Substitutions in a minibinder against bacterial phosphopantetheine adenylyltransferase

Target sequence: MSITPRAIYAGSFDPLTYGHLNVIERGARIVGELVVAVARNTSKNGVFSTDERIELIREATQHIDNIRIDAFEGLLVEYARKIDARLLLRGLRSVNDFQYEFQMALTNKELWADIDTVFLATEGKYAHVASSLIREIVAMGGSVRGMVPEHVERKLVEKLAPR

Starting binder, 91 residues: QVFKLEENLSVEIESAELGGLAVEFINKNPGEEREIIIILKDVVLSPDEIRFRLIIIVRNLKTGKIVEIEFEVIIDKNGNITVKIIKRIEH

Predicted structure:
Amino acid sequence: MSITPRAIYAGSFDPLTYGHLNVIERGARIVGELVVAVARNTSKNGVFSTDERIELIREATQHIDNIRIDAFEGLLVEYARKIDARLLLRGLRSVNDFQYEFQMALTNKELWADIDTVFLATEGKYAHVASSLIREIVAMGGSVRGMVPEHVERKLVEKLAPR
Amino acid sequence: QVFKLEENLSVEIESAELGGLAVEFINKNPGEEREIIIILKDVVLSPDEIRFRLIIIVRNLKTGKIVEIEFEVIIDKNGNITVKIIKRIEH
Repeated sequence: MSITPRAIYAGSFDPLTYGHLNVIERGARIVGELVVAVARNTSKNGVFSTDERIELIREATQHIDNIRIDAFEGLLVEYARKIDARLLLRGLRSVNDFQYEFQMALTNKELWADIDTVFLATEGKYAHVASSLIREIVAMGGSVRGMVPEHVERKLVEKLAPR
Repeated sequence: QVFKLEENLSVEIESAELGGLAVEFINKNPGEEREIIIILKDVVLSPDEIRFRLIIIVRNLKTGKIVEIEFEVIIDKNGNITVKIIKRIEH
């Protein structure tokens, strides 16, 4: 099901997780070009610089032919308008996420009427862990093996592990 | 309102607070993993209502079956919701 529109999958990716990679891989299969857009806005609790996040994503996505990795700041809809991307991809992990994401989709539509939103979710026994929890686990000395790519795990441990 | 997507998976679509939409999957077999796509399109915002198409596509990773259901959804200013099936496609 590949159609030719350009879509954006935006996020902090701090760090990139297998949950993010799942959305990237699935999204790339259903759109003509997928822009993985790293938000430049710095969280006080952030771990990786924008450039570091871009490189971690690039290394994890070398097998995907139709993606581009970029950075943006400010309103996502204005970035989308600038690059003429009329489709936003969002990953969902829970029902409460959908209510919030629906309101955001309506807000984006109010700001630019030509924007549409597609939500990608999974339903079953396997779930993905949020980046914020992953950062907390590593900071407390816990293992995140299996939650993030191995190269991401190594960089996380370098930045956050105690000792 | 509850709609059957496949034998062991249904979706409940309800209004939520502040003109919102709640979508909940009712899964009777969590050992069967599914990929889900939800598409929100043809959104019309007016003072009296929000009208849109909601397309839910489910791929069962064990069986390979794909079900696509398209709904017309109307949420009025009082939070009343109307959900109608426009089409259903099974692959």

The target is phosphopantetheine adenylyltransferase, an enzyme of coenzyme A biosynthesis. All structures and outcomes described here are computed predictions, and none has been measured.

The site combines a strand edge with a neighboring helical surface. The binder's fourth strand pairs with the target through backbone hydrogen bonds, from binder Arg34, Ile36, Ile38 and Leu40 to target Glu123, Ala121, Phe119 and Thr117, respectively. Side chains from the binder's sheet cover the target's helical residues Phe98, Gln99, Phe102, Leu106, Lys109 and Glu110, while binder Glu35 forms a salt bridge with target Arg26.

Each mutant is made from the current lead and compared with it, beginning with the starting binder. Substitutions always refer to the binder.

1. Leu21Tyr/Ile37Leu/Leu40Lys. Leu21, on the third strand, rests against target Phe98 and Phe102; on the pairing strand, Ile37 meets target Leu120 and Leu40 meets target Phe102 and Thr117. The modelled interaction gets far weaker. The binder cannot be placed reliably, so there are no new contacts to interpret. A hydroxyl and a charge may be costly to bury against aromatic rings, though the substitutions are not separated.

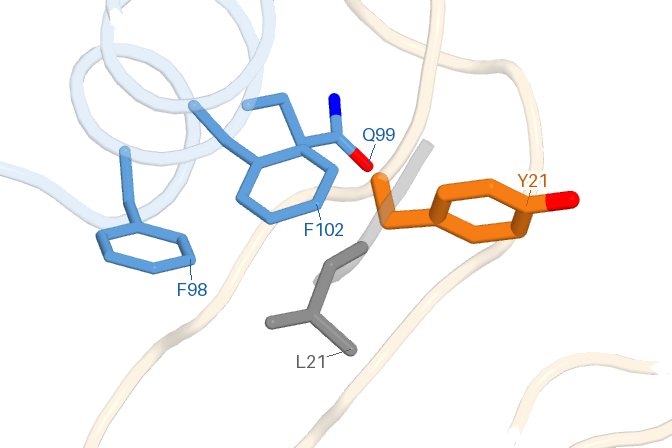
Leu21Tyr laid onto the earlier design's pose near target Phe98, Gln99 and Phe102, with the old side chain gray, the new one orange and target residues blue. Each close-up shows one of several predicted models, with close polar atoms joined by dashes; the text counts only contacts that most of the models share.

2. Pro30Ile. This loop proline shares a backbone hydrogen bond with target Lys125. Replacing it is predicted to be severely damaging. Ile30 finds no lasting contact and the binder shifts, gaining a salt bridge from Arg34 to target Glu123 but pulling Leu21 and Ala22 off the helical surface. Proline restricts the backbone and may hold the loop in a useful shape.

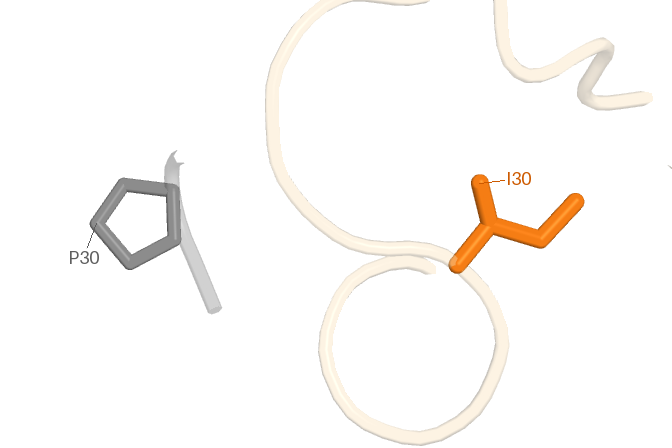
Pro30Ile, with the old binder laid onto the new pose and no target residue near enough to draw.

3. Leu21Phe/Ile39Gln/Phe52Ile. Leu21 touches target Phe98 and Phe102, Ile39 touches target Val118, and Phe52 reaches target Phe102 from the fifth strand. The mutant is predicted to bind more weakly. All three positions keep their partners, and contacts are added elsewhere, so the contacts do not explain the loss. Poorer shape matching, or a polar amide beside valine, could contribute.

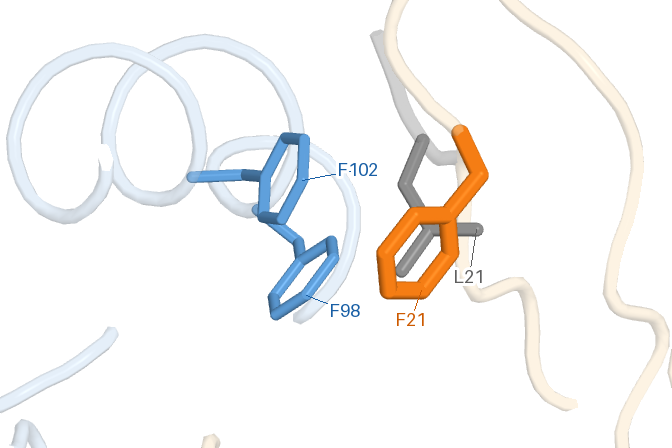
Leu21Phe beside target Phe98 and Phe102.

4. Ile38Glu. Central to the strand pairing, Ile38 lies against target Phe98 and Phe119 and hydrogen-bonds to the latter's backbone. The substitution is computed to be highly unfavorable. No dependable binding arrangement emerges. The likely reason is that a carboxylate here would give up water for nonpolar surroundings.

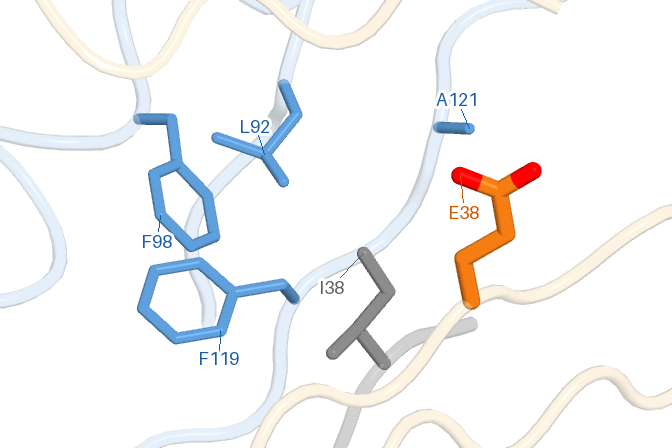
Ile38Glu among target Leu92, Phe98, Phe119 and Ala121.

5. Phe52Leu. The original ring sits against target Phe102. Predicted binding becomes much weaker, and the binder's placement is uncertain. Losing contact between the rings may matter, but isoleucine here retains a defined interface in mutant 3. Side-chain shape, or the accompanying Phe21 in that mutant, might account for the difference.

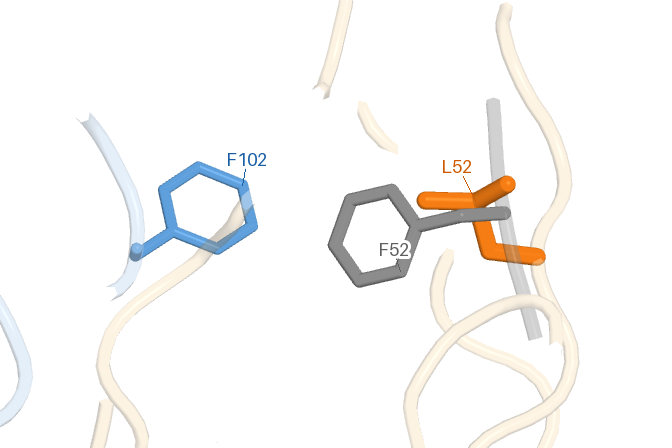
Phe52Leu laid onto the earlier design's pose, next to target Phe102.

6. Ile37Leu. Ile37 contacts target Leu120 from the pairing strand. The substitution is predicted to be tolerated, with no clear gain, and is not kept. Leu37 also reaches target Ile30 and Val118, while the bond between binder Pro30 and target Lys125 disappears, perhaps offsetting the benefit. This result points toward the other substitutions as the trouble in mutant 1.

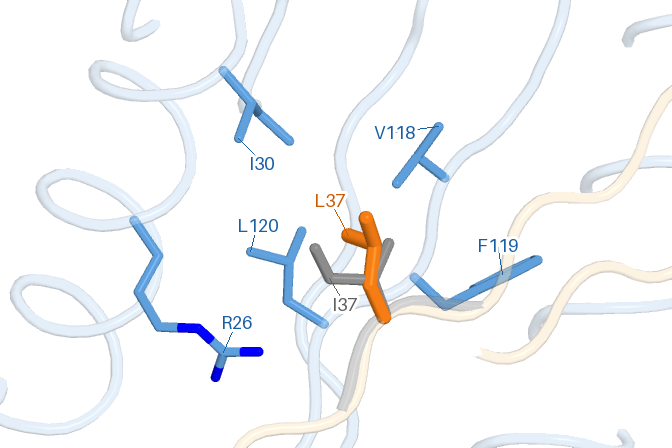
Ile37Leu with target Arg26, Ile30, Val118, Phe119 and Leu120.

7. Ala22Leu/Glu32Asp/Ile57Phe. Ala22, on the third strand, meets target Gln99; loop residue Glu32 grazes target Glu123 and Gly124; Ile57, on the fifth strand, has no consistent target partner. Together the changes weaken the modelled interaction. In a shifted pose, Leu22 reaches target Phe98 and Arg34 bridges to target Glu123, but binder Leu21 and Val23 lose their aromatic partners. Added bulk at position 22 or 57 may displace the sheet.

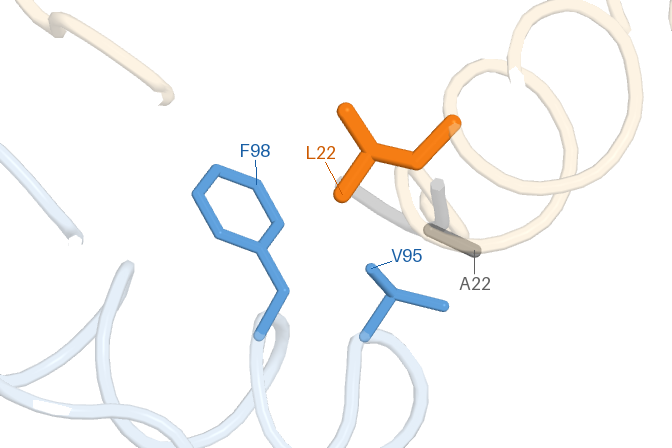
Ala22Leu near target Val95 and Phe98, with the old binder laid onto the new pose.

8. Arg34Tyr/Val43Thr/Ile69Val. Arg34 bonds to the backbone of target Glu123, Val43 touches target Lys109, and Ile69, on the sixth strand, makes no regular target contact. This combination is predicted to bind far more weakly. Tyr34 and Thr43 keep those partners, yet the binder moves: its Leu18 takes over target Phe98 and Phe102 from Leu21, and Ala22 leaves target Gln99. The rearrangement probably fits less well, though its cause is not isolated.

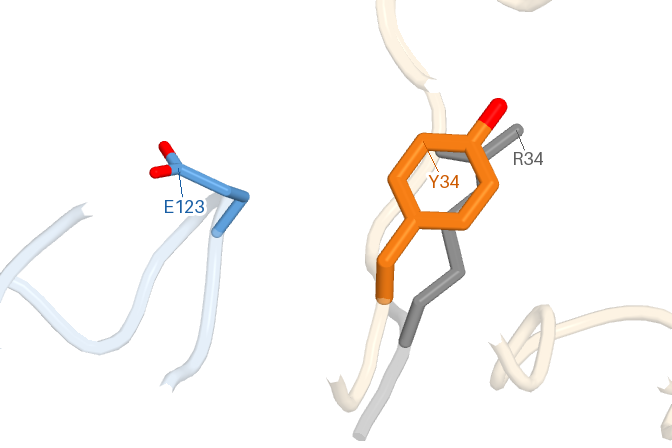
Arg34Tyr alongside target Glu123.

9. Ala16Val/Leu18Ile/Glu35Asp. Ala16, on the second strand, contacts target Gln99, loop residue Leu18 brushes target Gln103, and Glu35 pairs with target Arg26. The set is computed to be unfavorable. Asp35 keeps the salt bridge and adds a hydrogen bond to target Thr122. However, the pose changes, Val16 and Ala22 lose contact, and Ile18 replaces Leu21 against target Phe98 and Phe102. The disturbed packing may outweigh the polar gains.

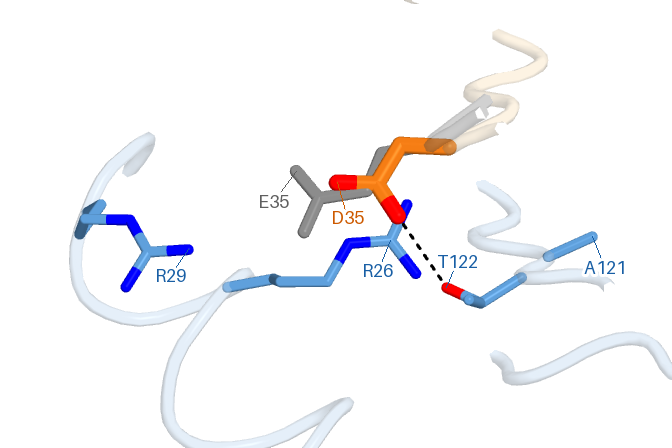
Glu35Asp with target Arg26, Arg29, Ala121 and Thr122.

10. Ala22Gln/Val23Met/Leu40Ser. The original residues lie against target Gln99, Phe98 and Phe102, respectively, and Leu40 also bonds to target Thr117. The modelled interaction gets weaker. Met23 keeps its partner, but Gln22 and Ser40 only skim the target, and the backbone bond at position 40 is gone. Serine is plausibly too small and polar for that space, although it is not tested alone.

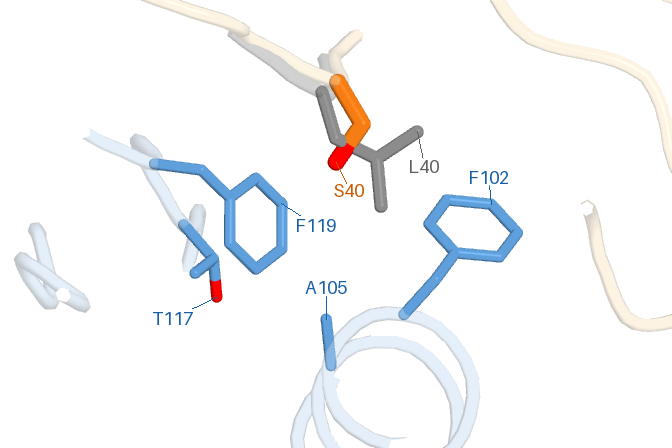
Leu40Ser facing target Phe102, Ala105, Thr117 and Phe119.

11. Leu18Pro. Leu18, in the loop between the second and third strands, has only glancing contact with target Gln103. The substitution is predicted to be advantageous, and this mutant becomes the current lead. Pro18 is just as peripheral, but the backbone of neighboring Gly19 now hydrogen-bonds to target Gln103. Proline probably helps indirectly, by setting the loop's shape.

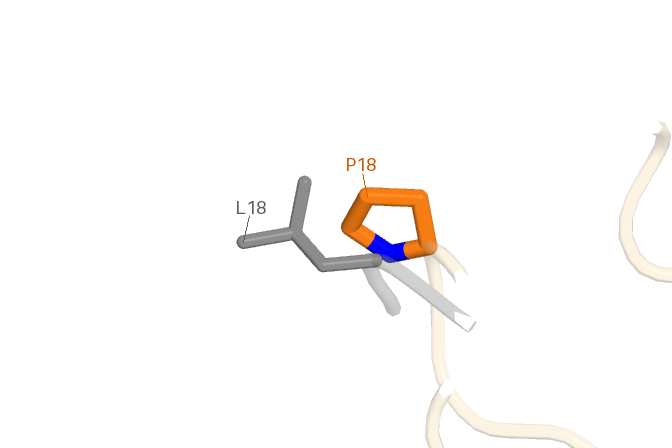
Leu18Pro, with no target residue close enough to be shown.

12. Lys41Arg. Lys41, on the pairing strand, lightly touches target Asp116. Predicted binding is essentially unchanged, so lysine stays. Arg41 instead grazes target Ile3, suggesting that neither positive side chain contributes much to the interface.

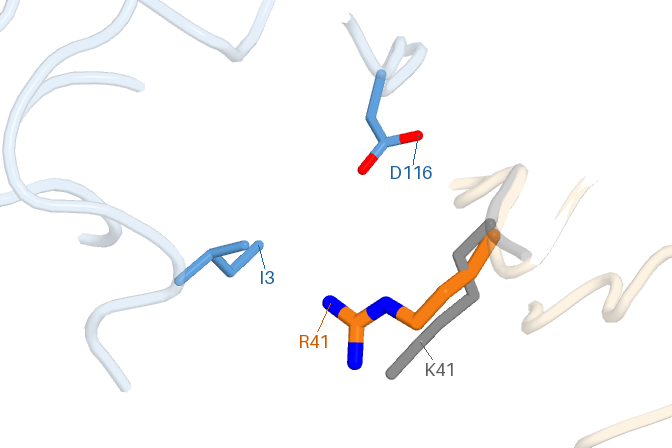
Lys41Arg near target Ile3 and Asp116.

13. Leu40Val. Leu40 leans on target Phe102 and bonds to the backbone of target Thr117. The mutant is predicted to bind more weakly. Val40 keeps both interactions and adds target Phe119, while binder Val43 gains target Leu106, so lost contacts are not the explanation. The shorter, beta-branched valine may fill the space less snugly.

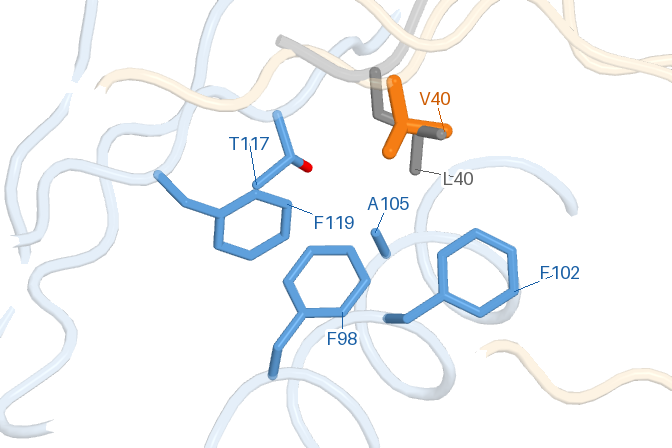
Leu40Val among target Phe98, Phe102, Ala105, Thr117 and Phe119.

14. Glu33Pro/Ile39Leu/Leu40Val. In the current lead, loop residue Glu33 meets target Lys125, Ile39 meets target Val118, and Leu40 meets target Phe102 and Thr117. The combination is predicted to be damaging. Pro33 moves to target Tyr126, while the other positions hold their partners. Val40 is a reasonable suspect, since it is unfavorable alone.

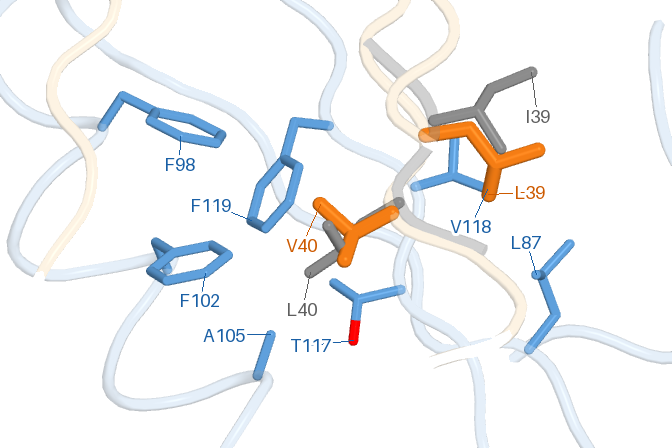
Leu40Val and Ile39Leu with target residues including Phe102, Thr117, Val118 and Phe119.

15. Arg34Tyr/Glu35Asp/Asp42Ile. Along the pairing strand, Arg34 bonds to target Glu123, Glu35 bridges to target Arg26, and Asp42 has no stable target contact. The modelled interaction gets stronger, and all three substitutions join Pro18 in the current lead. Tyr34 keeps the backbone bond and adds packing against target Glu123, Asp35 preserves the salt bridge, and Ile42 reaches target Leu106 and Lys109. Binder Leu45 replaces Val43 against target Lys109, and binder Leu40 and Ile75 gain target Phe119 and Phe102, respectively. Wider nonpolar coverage by Ile42 is an attractive explanation, since the other two substitutions also occur in unfavorable mutants, but none is tested alone.

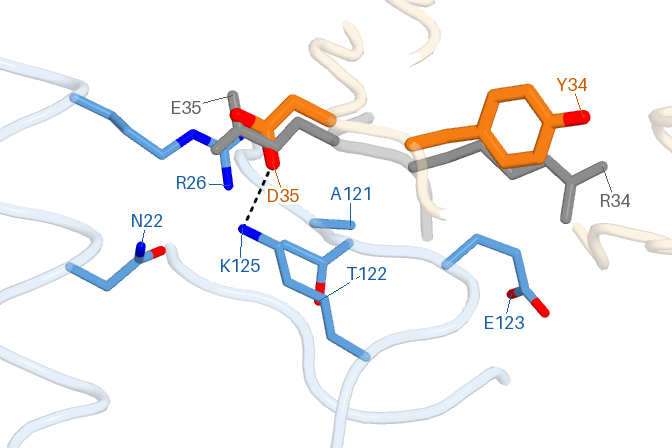
Glu35Asp and Arg34Tyr with target Asn22, Arg26, Ala121, Thr122, Glu123 and Lys125.

16. Ala22Thr. Ala22 sits against target Gln99. The change is computed to be neutral and is not carried forward. Thr22 keeps the same partner, suggesting room for a slightly larger side chain but little to gain from it.

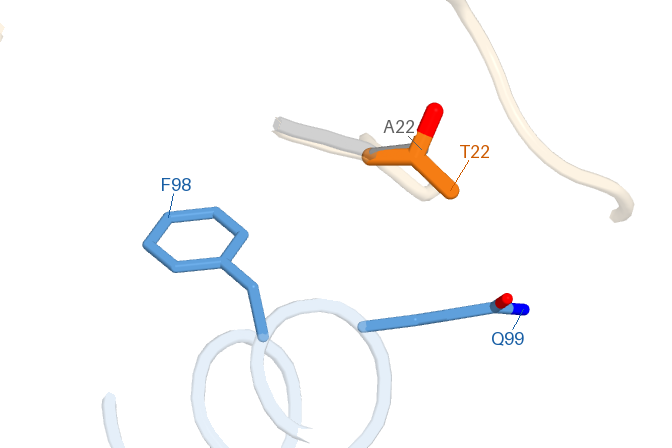
Ala22Thr beside target Phe98 and Gln99.

17. Ile13Leu/Leu40Val/Asn80Lys. Ile13 and Asn80, on the second and seventh strands, lack persistent target contacts, while Leu40 engages target Phe102, Phe119 and Thr117. Weaker binding is predicted. Val40 retains those partners and adds target Phe98, and the other two positions remain uninvolved. The contacts offer no clear cause, but the outcome agrees with the earlier Val40 mutants.

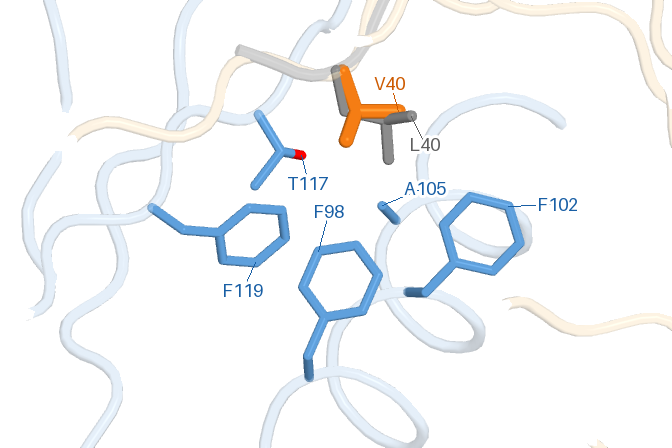
Leu40Val surrounded by target Phe98, Phe102, Ala105, Thr117 and Phe119.

18. Glu33Pro. Glu33 rests against target Lys125, just ahead of the pairing strand. Proline is predicted to be tolerated, without enough difference to replace the current lead. Pro33 keeps the contact; Asp35 gains a hydrogen bond to target Thr122, while Tyr34 loses its packing against target Glu123. These adjustments may cancel.

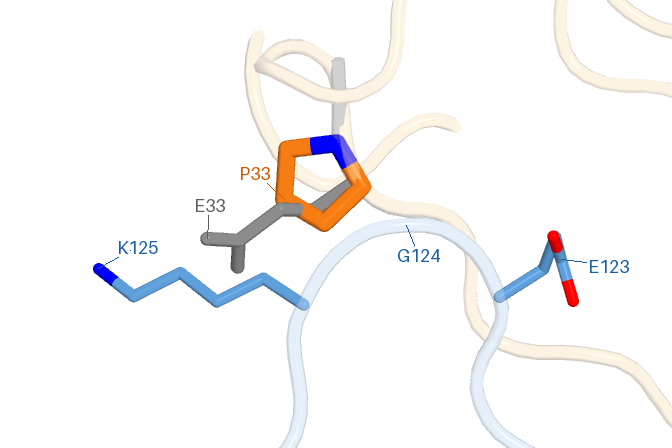
Glu33Pro near target Glu123, Gly124 and Lys125.

The best design overall carries Leu18Pro/Arg34Tyr/Glu35Asp/Asp42Ile. It is predicted to bind much more tightly than the starting binder, and its interface is modelled with confidence.

Final binder: QVFKLEENLSVEIESAEPGGLAVEFINKNPGEEYDIIIILKIVVLSPDEIRFRLIIIVRNLKTGKIVEIEFEVIIDKNGNITVKIIKRIEH

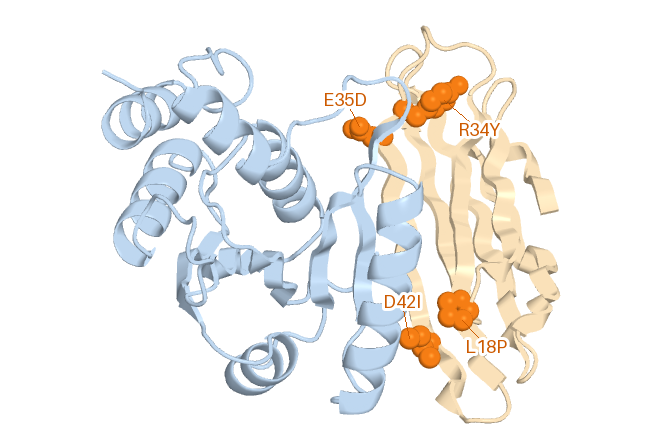
The whole final complex, with the target pale blue, the binder pale orange and the side chains that differ from the start as orange spheres.

For this target, the predictions favor a binder strand paired with target Thr117 through Glu123, supported by well-fitted nonpolar side chains around target Phe98, Phe102 and Phe119. Binder Ile38, Leu40 and Phe52 have the most direct support, because single substitutions at each weaken predicted binding. Binder Leu21, Val23 and Ile75 complete that patch, and Ile42, Leu45 and Ile50 extend it toward target Leu106, Lys109 and Glu110.

Around this core, the predictions favor prolines at binder positions 18 and 30. The best design also keeps an acidic residue at 35 facing target Arg26, a tyrosine at 34 against target Glu123, and small residues at 16 and 22 beside target Gln99. Ile37Leu, Lys41Arg, Ala22Thr and Glu33Pro are each tolerated without clear benefit.

The predictions argue against a negative charge at binder position 38, shorter or polar side chains at 40, loss of the ring at 52, and changes that draw Leu21 away from the target's aromatic rings. Added contacts alone are a poor guide, since several mutants gain them while the modelled interaction weakens.